# Fitting a helical minibinder to the L-lactate utilization operon repressor

An aspartate stands at the rim of a hydrophobic patch on the L-lactate utilization operon repressor, placing a negative charge beside a cluster of isoleucine, valine and methionine. This surface was the target of a 66-residue minibinder. All structures and binding effects described here came from computation rather than measurement.

Target sequence: MNGMPVGNVLQKDHLYEQVADLLEQQILNNYEDGARLPSEQHLAEEYSVSRTIIRESLKLLKERGLIDSKTGSGSYVTRPEAQNIADVVYRIIQMDQIDYVSVFDMRMILEMESISRAVNHVTTAEMKEMEHLLELLKDPKLSNEKRSKYDFSFHYMIAKASGNPLLALMTEAIGTICQEMIHKAFLLQDSLQDSIARHNLIMNAIKARDEKAAKEAMRGHLERSKRNYEEYLQRQQEG

Starting binder: MRPPSSDFLAALRAFLDKARRRKDRVRRNFGGDPAGRALIRELAFLARLLEREIRREERRARRARR

Co-folded model of the target and the binder:
């Protein structure tokens, strides 16, 4: 009975994780890339912990990719640019040989979460920009490259308006793959008028601040986009 | 073929696993290379963002069950 293992004998180790979490919040909210952190002594005083705890906390922040150290010069914030993170996500998708069904499933999950969060947060200025993109998309003479770019921009603005930076990053990463799939789907006849109608349903639901309608409109749009790409693939197999 | 339900938490967990596995592979194969170290930092940062969002979504899921 007295020989039972102590449950959390590592209370000191838990403390350095707590300090690391607090420092992380400060870094994410208040520090620019390349900024120097206060000295270990200053941090120890600020958080009322030993320098040993601070060192372990800084080691954990380095493992999290948030800081780097220069011997004799201290610790510095290393904040990856959003584009670099989107590129990493993109490469993971490509190298894992994720098929188009998985890409569309991922897109559905991300964009449904994005629209659900965004519908009540899209500003008037953002709505005007989104409406402008939809007007550009109505032009039947628009090149496929521009059409794919404007379509992606509309969806990306919804992801940004969600207020969740991870949703915006993930949508950007998947958007490159989706643009290629959308381009091929637009080679099918009649897809332009259907796309215009489906984008309008999404926009109208956002203007009405109607989350249920916005989610239903987005789901229908994404399901049709997937079906169009599947039809393109079937024609390629036959030809 | 209909898409699956929007199980955002499950998707985050799957991608975190992929990011961690990729980080470990890069560390083993390219950890001594400057480009490899940069990629490890980027993967670590992505994994941390995913971990934070997973915790947030776990709290949302617990609240929704009440």
């Amino acid at each position: 009975m007295n020989g039972m293992p102590v449950g959390n004998v590592l209370q000191k180790d838990h403390l350095y994780e707590q300090v690391a979490d607090l420092l992380e919040q400060q870094i994410l909210n208040n520090y620019e890339d390349g900024a120097r952190l206060p000295s270990e002594q200053h941090l120890a005083e600020e958080y009322s912990v030993s320098r040993t705890i601070i060192r372990e906390s800084l080691k954990l922040l380095k493992e999290r990719g948030l800081i780097d150290s220069k011997t004799g010069s201290g610790s510095y914030v290393t904040r990856p640019e959003a584009q670099n993170i989107a590129d990493v996500v993109y490469r993971i998708i490509q190298m894992d040989q994720i098929d188009y069904v998985s890409v569309f499933d991922m897109r559905m999950i991300l964009e449904m979460e994005s629209i659900s969060r965004a519908v009540n947060h899209v500003t008037t200025a953002e709505m005007k920009e989104m409406e402008h993109l939809l007007e550009l998309l109505k032009d039947p003479k628009l090149s496929n490259e521009k059409r794919s770019k404007y379509d992606f921009s509309f969806h990306y603005m919804i992801a940004k308006a969600s207020g969740n930076p991870l949703l915006a990053l993930m949508t950007e990463a998947i958007g490159t793959i989706c643009q290629e799939m959308i381009h091929k789907a637009f080679l099918l006849q009649d897809s332009l008028q259907d796309s215009i109608a489906r984008h309008n349903l999404i926009m109208n639901a956002i203007k009405a601040r109607d989350e249920k309608a916005a989610k239903e409109a987005m789901r229908g749009h994404l399901e049709r986009s997937k079906r169009n790409y599947e039809e393109y693939l079937q024609r390629q197999q036959e030809g | 073929m209909r898409p699956p339900s929007s199980d955002f938490l499950a998707a985050l967990r799957a991608f975190l696993d992929k990011a961690r596995r990729r980080k470990d592979r890069v560390r083993r194969n390219f950890g001594g290379d400057p480009a490899g170290r940069a990629l490890i930092r980027e993967l670590a940062f992505l994994a941390r963002l995913l971990e934070r969002e997973i915790r947030r979504e776990e709290r949302r899921a617990r609240r929704a069950r009440r």

The binder's first helix laid F8, A11 and F15 against largely nonpolar surface, while K18 and R22 paired with that aspartate, target D96. Its second helix contributed F45, L46 and L50, flanked by charged side chains. Each variant was made from the baseline, the best design up to that point, and compared with it.

## 1. A11→S/F15→Y

A11→S/F15→Y gave a large predicted loss. Binder A11 had rested on target I109, and F15 had nestled among target V89, I92, I93 and M170. The variant could not be placed reliably, but both mutations introduced hydroxyls, which are probably costly to bury in such greasy surroundings.

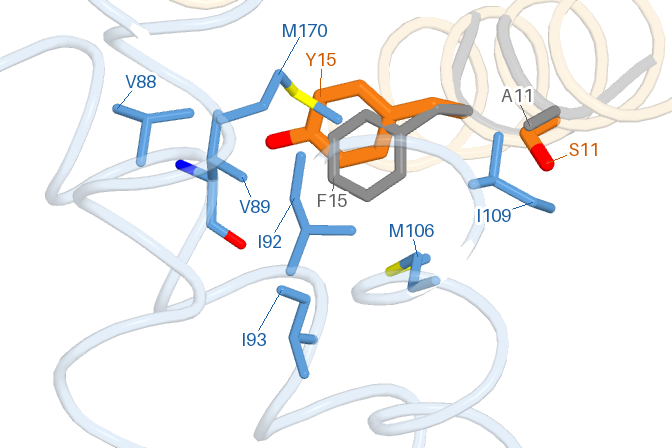
F15→Y/A11→S overlaid on the earlier pose, with old side chains gray, new ones orange and target residues, including I92, I109 and M170, blue. Dashes in these pictures mark polar contacts in a single prediction; a bond that most other predictions lack is treated as absent in the text.

## 2. A11→G/F15→L

A11→G/F15→L was predicted to bind worse, and its pose was uncertain. Glycine removed the methyl facing target I109 and tends to loosen helices, while leucine may have underfilled the space around target I92 and M170. Either could have been responsible.

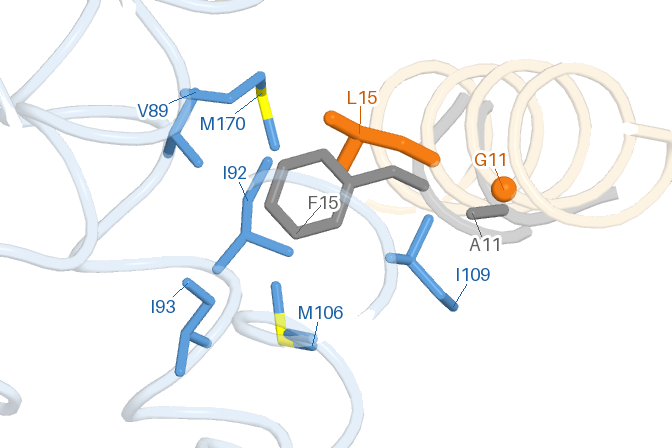
F15→L/A11→G beside target V89, I92, I93, I109 and M170.

## 3. F8→Y/R22→W

F8→Y/R22→W brought a predicted gain and became the baseline. Binder Y8 kept the phenylalanine's contacts with target I109, E113 and L167, a partly polar setting that could accommodate a hydroxyl. W22 exchanged the salt bridge to target D96 for a hydrogen bond and spread across I92, M95 and D96. That broader packing may have helped, though the mutations were not separated. Binder F45 meanwhile lost its backbone hydrogen bond to target R64.

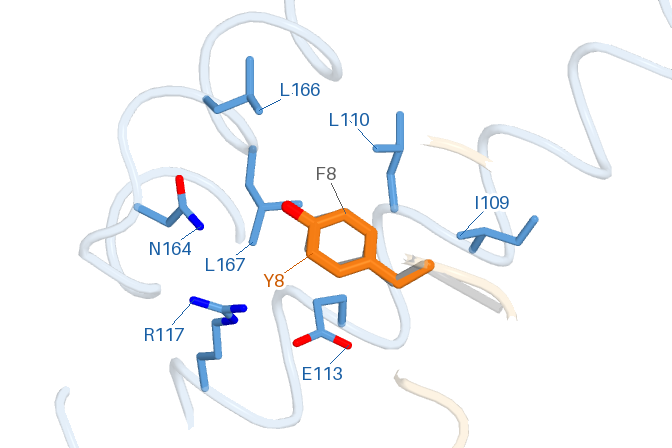
F8→Y among target I109, E113 and L167.

## 4. F45→E/R48→D

With F45→E/R48→D, predicted binding fell sharply, and no dependable pose emerged. Binder F45 had lain against target L66, P80 and I85, and R48 had formed salt bridges with target D21 and E24. One new carboxylate would thus have faced nonpolar surface and the other an acidic patch, both likely mismatches.

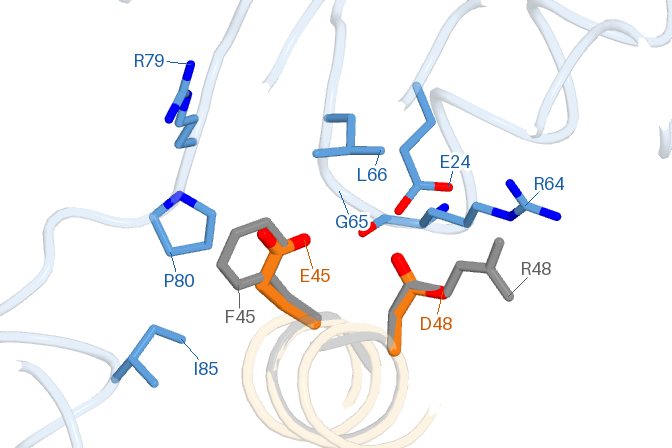
F45→E/R48→D overlaid on the earlier pose, near target E24, R64, L66, P80 and I85.

## 5. E57→D/R60→Q

E57→D/R60→Q left predicted binding essentially unchanged and was not kept. The shorter binder D57 still paired with target R117 and no longer crowded E113. Q60 gave up both the arginine's attraction to target E113 and its repulsion from R117, while binder D7 picked up target I109. These changes may have cancelled or simply mattered little.

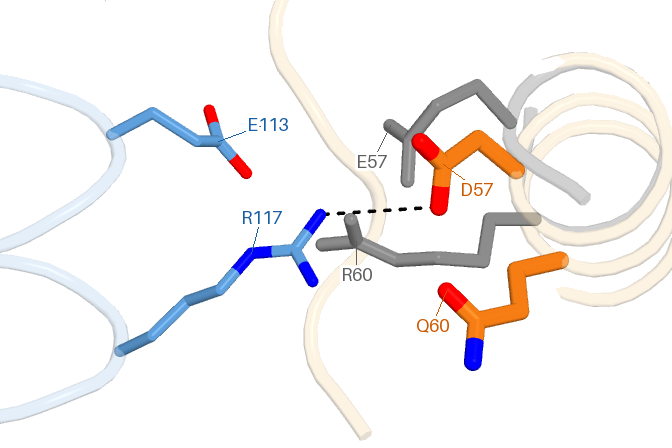
E57→D/R60→Q opposite target E113 and R117.

## 6. F45→L/R48→K

F45→L/R48→K was predicted to bind much worse, leaving no trustworthy pose. Hydrophobicity and charge were both conserved, which suggested that shape mattered. Leucine lacks a flat ring to set against target P80, and lysine may have spanned target D21 and E24 less well than arginine.

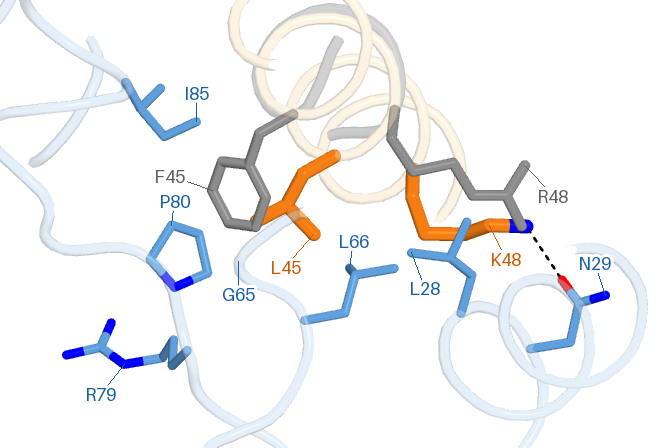
F45→L/R48→K with target L28, N29, L66, P80 and I85.

## 7. Y8→N/R48→G

A large predicted loss followed Y8→N/R48→G. The binder gave up the ring that had covered target I109 and L167, together with the side chain that had reached target D21 and E24. Weakening both helices' contacts at once could explain why its placement became uncertain.

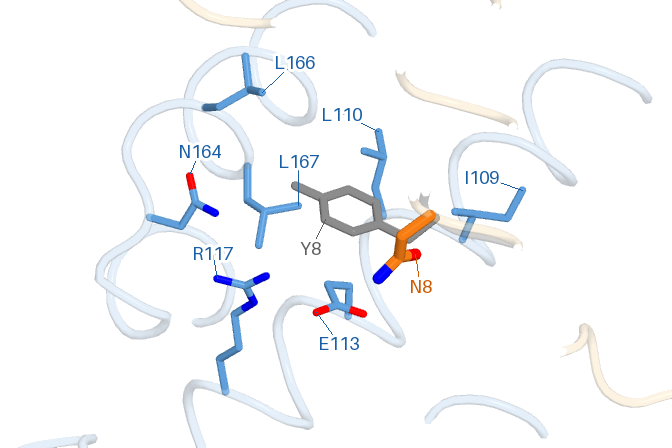
Y8→N overlaid on the earlier pose, beside target I109, E113 and L167.

## 8. R25→Y/F45→A

R25→Y/F45→A produced a steep predicted loss, with no convincing bound arrangement. Binder R25 had made no lasting target contact, whereas alanine at 45 could hardly cover target L66, P80 and I85. The missing ring was the likelier cause, although an effect of Y25 could not be excluded.

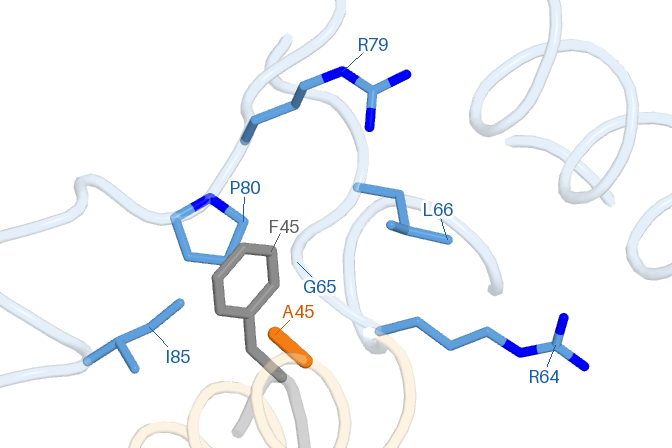
F45→A facing target L66, P80 and I85.

## 9. L39→I/L46→A

The L39→I/L46→A variant was predicted to bind far worse and could not be positioned with confidence. Binder L39 had only grazed target V88, but L46 had sat against target I85 and V89. Alanine probably left a gap there, and the β-branched isoleucine may also have suited the helix less well.

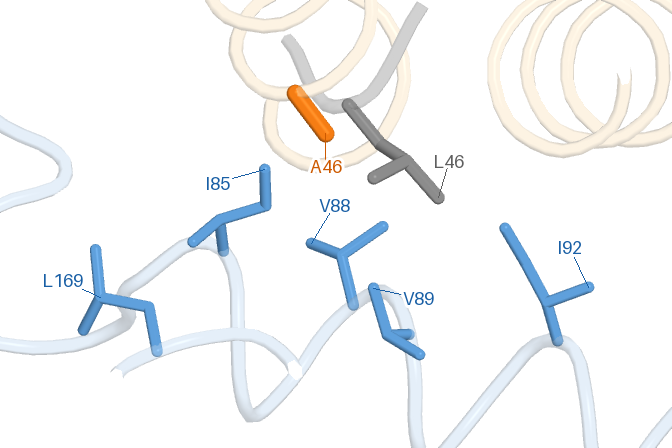
L46→A near target I85, V88 and V89.

## 10. R52→K/E53→M

For R52→K/E53→M, the predicted loss was large and the pose unresolved. Binder R52 had paired with target E24. E53 had made a salt bridge to target R117 and a hydrogen bond to N164 while leaning on L166. Methionine could plausibly replace that packing but not the polar bonds, and lysine's shorter reach may have added to the cost.

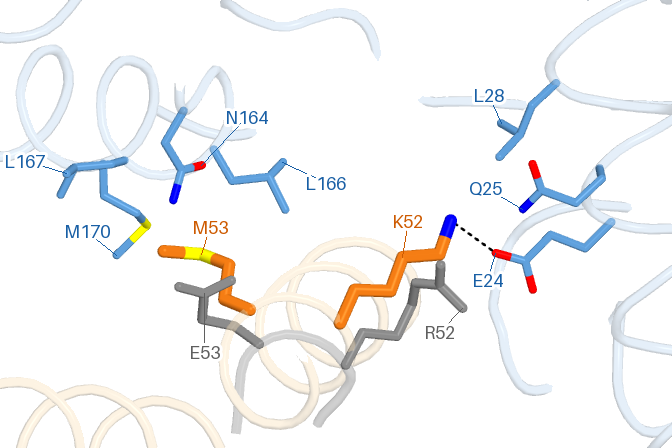
E53→M/R52→K with target E24, N164 and L166.

## 11. Y8→L/E53→M

Y8→L/E53→M led to a large predicted loss without a reliable pose. Leucine removed the aromatic face from target I109 and L167, and methionine again removed the partner of target R117 and N164. The repeat cast suspicion on losing binder E53, though that mutation was never tested alone.

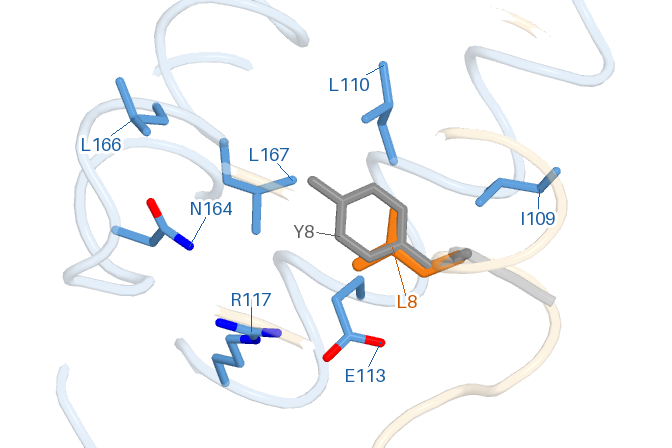
Y8→L beside target I109, E113 and L167.

## 12. A38→K

A38→K was predicted to bind better and was carried forward. Binder A38 had had no stable target contact, the lysine merely brushed target N84, and binder R60 lost its salt bridge to target E113. The gain belonged to this single mutation, but the contacts did not explain it.

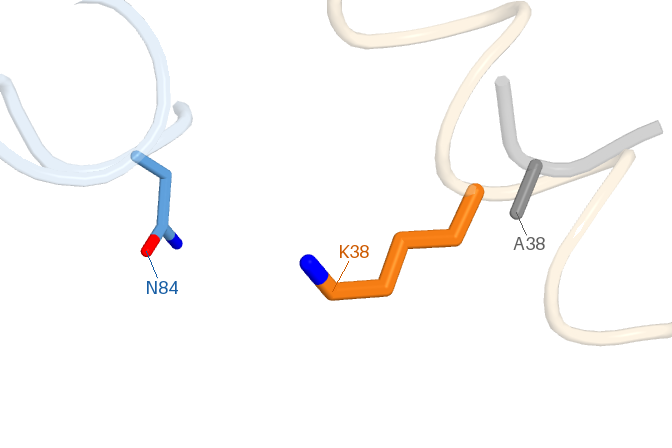
A38→K next to target N84.

## 13. A14→Y/R41→G/F45→Y

A14→Y/R41→G/F45→Y yielded a predicted gain and became the baseline, in a shifted pose. Where binder A14 had made no persistent contact, Y14 hydrogen-bonded to target D96 and lay against I98 and M106. G41 surrendered a salt bridge to target D68 and only skimmed R64, L66 and P80. Y45 retained target L28, P80 and I85 while trading L66 for R79.

Elsewhere, binder K23 and R27 paired with target E24 and D21, respectively, and binder K18 settled against target D96. Binder R48 lost its bridges to D21 and E24 but also escaped the like charge of target R64. The benefit may have come from the whole rearrangement, so no single mutation could be credited.

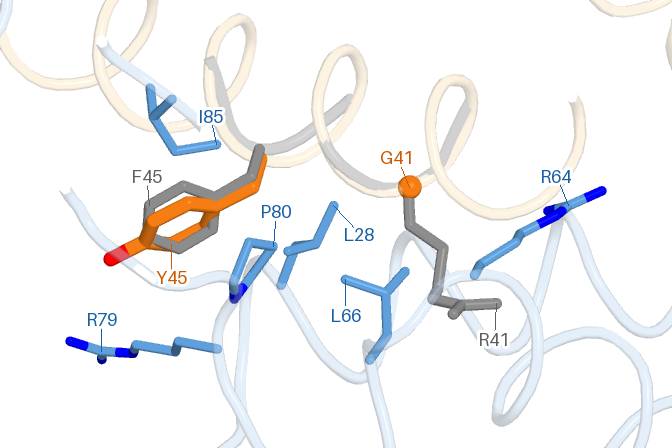
F45→Y/R41→G with the old binder overlaid on the new pose, near target L28, R64, R79, P80 and I85.

## 14. A44→S/L49→M

A44→S/L49→M made no appreciable difference to predicted binding, so the baseline stayed. Binder S44 hydrogen-bonded to target E24, where alanine had simply packed. M49 engaged target P165, L166 and L169, whereas leucine had only lightly touched the latter two. The costs of desolvating a hydroxyl and ordering a flexible methionine may have offset these contacts.

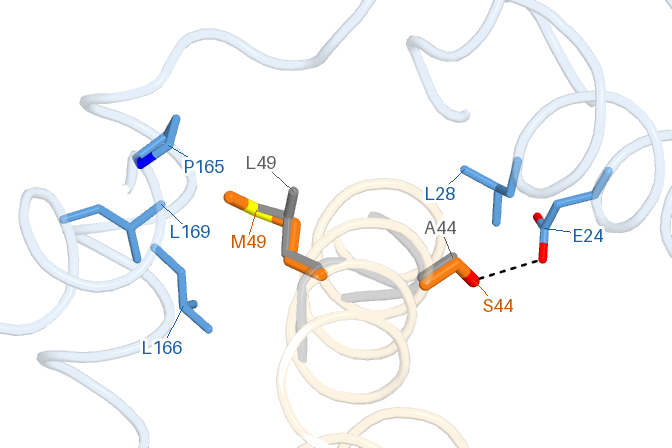
L49→M/A44→S with target E24, P165, L166 and L169.

## 15. A11→L/R48→F

A predicted gain came with A11→L/R48→F, and both mutations were kept. Binder L11 reached beyond target I109 to M106 and L110, although binder Y14 lost its contact with M106. F48 stayed against target L28 and N29 without the arginine's hydrogen bonds to them. Fuller nonpolar packing was a plausible reason, and R48 had probably become replaceable once other residues took over its salt bridges.

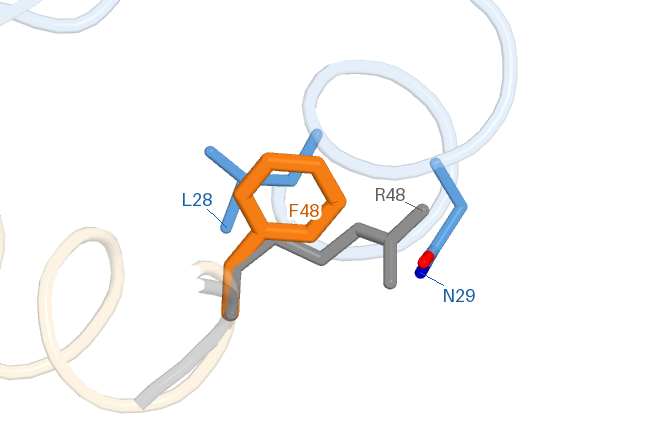
R48→F against target L28 and N29.

## 16. L50→K

L50→K caused a large predicted loss, and the binder had no well-defined pose. Its leucine had rested on target L166, so lysine probably forced a charge into a hydrophobic contact. Here the effect could be assigned to one mutation.

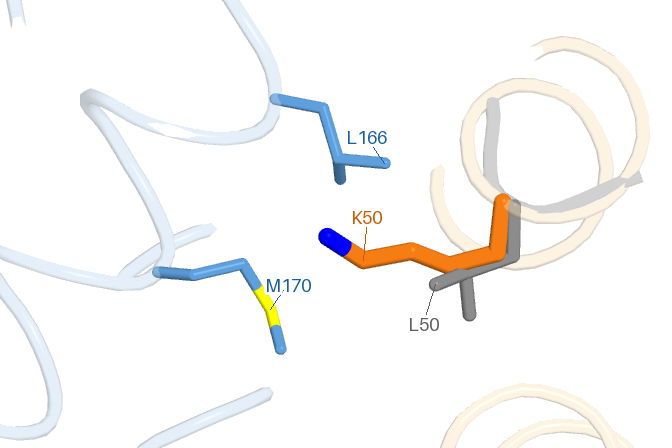
L50→K overlaid on the earlier pose, near target L166 and M170.

## The best design and what the target favored

The best design was variant 15, predicted to bind far better than the start, with a confidently modelled interface. It carried F8→Y/A11→L/A14→Y/R22→W/A38→K/R41→G/F45→Y/R48→F.

Final binder: MRPPSSDYLALLRYFLDKARRWKDRVRRNFGGDPAGRKLIGELAYLAFLLEREIRREERRARRARR

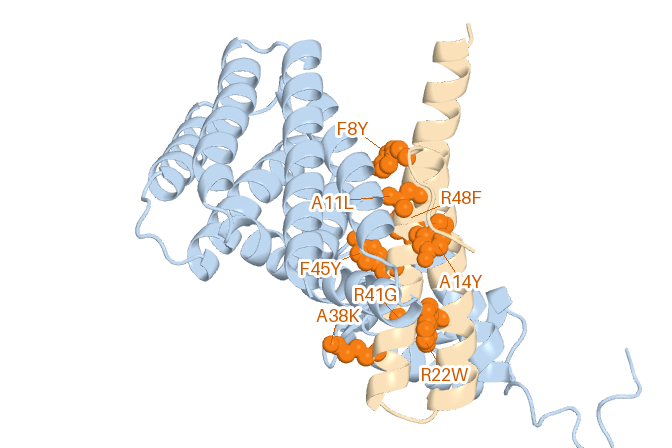
The final complex, with the target pale blue, the binder pale orange and side chains that differ from the start as orange spheres.

The predictions favored a well-filled hydrophobic face across both binder helices. On the first, that meant an aromatic ring at 8 and leucine at 11 around target I109, with phenylalanine at 15 against target I92 and M170. On the second, it meant an aromatic ring at 45 against target P80, leucine at 46 on target I85 and V89, and leucine at 50 on target L166. Apart from L50, these preferences were inferred from combined mutations.

Around that core, the favored designs supplied polar partners: binder Y14 and K18 for target D96, binder E53 for target R117 and N164, and basic residues for target D21 and E24. Binder position 48 accepted phenylalanine after K23 and R27 had assumed that last role, and lysine at 38 helped for unclear reasons. The predictions argued against putting charge into the core, shrinking its rings and leucines, or stripping the rim of its polar partners.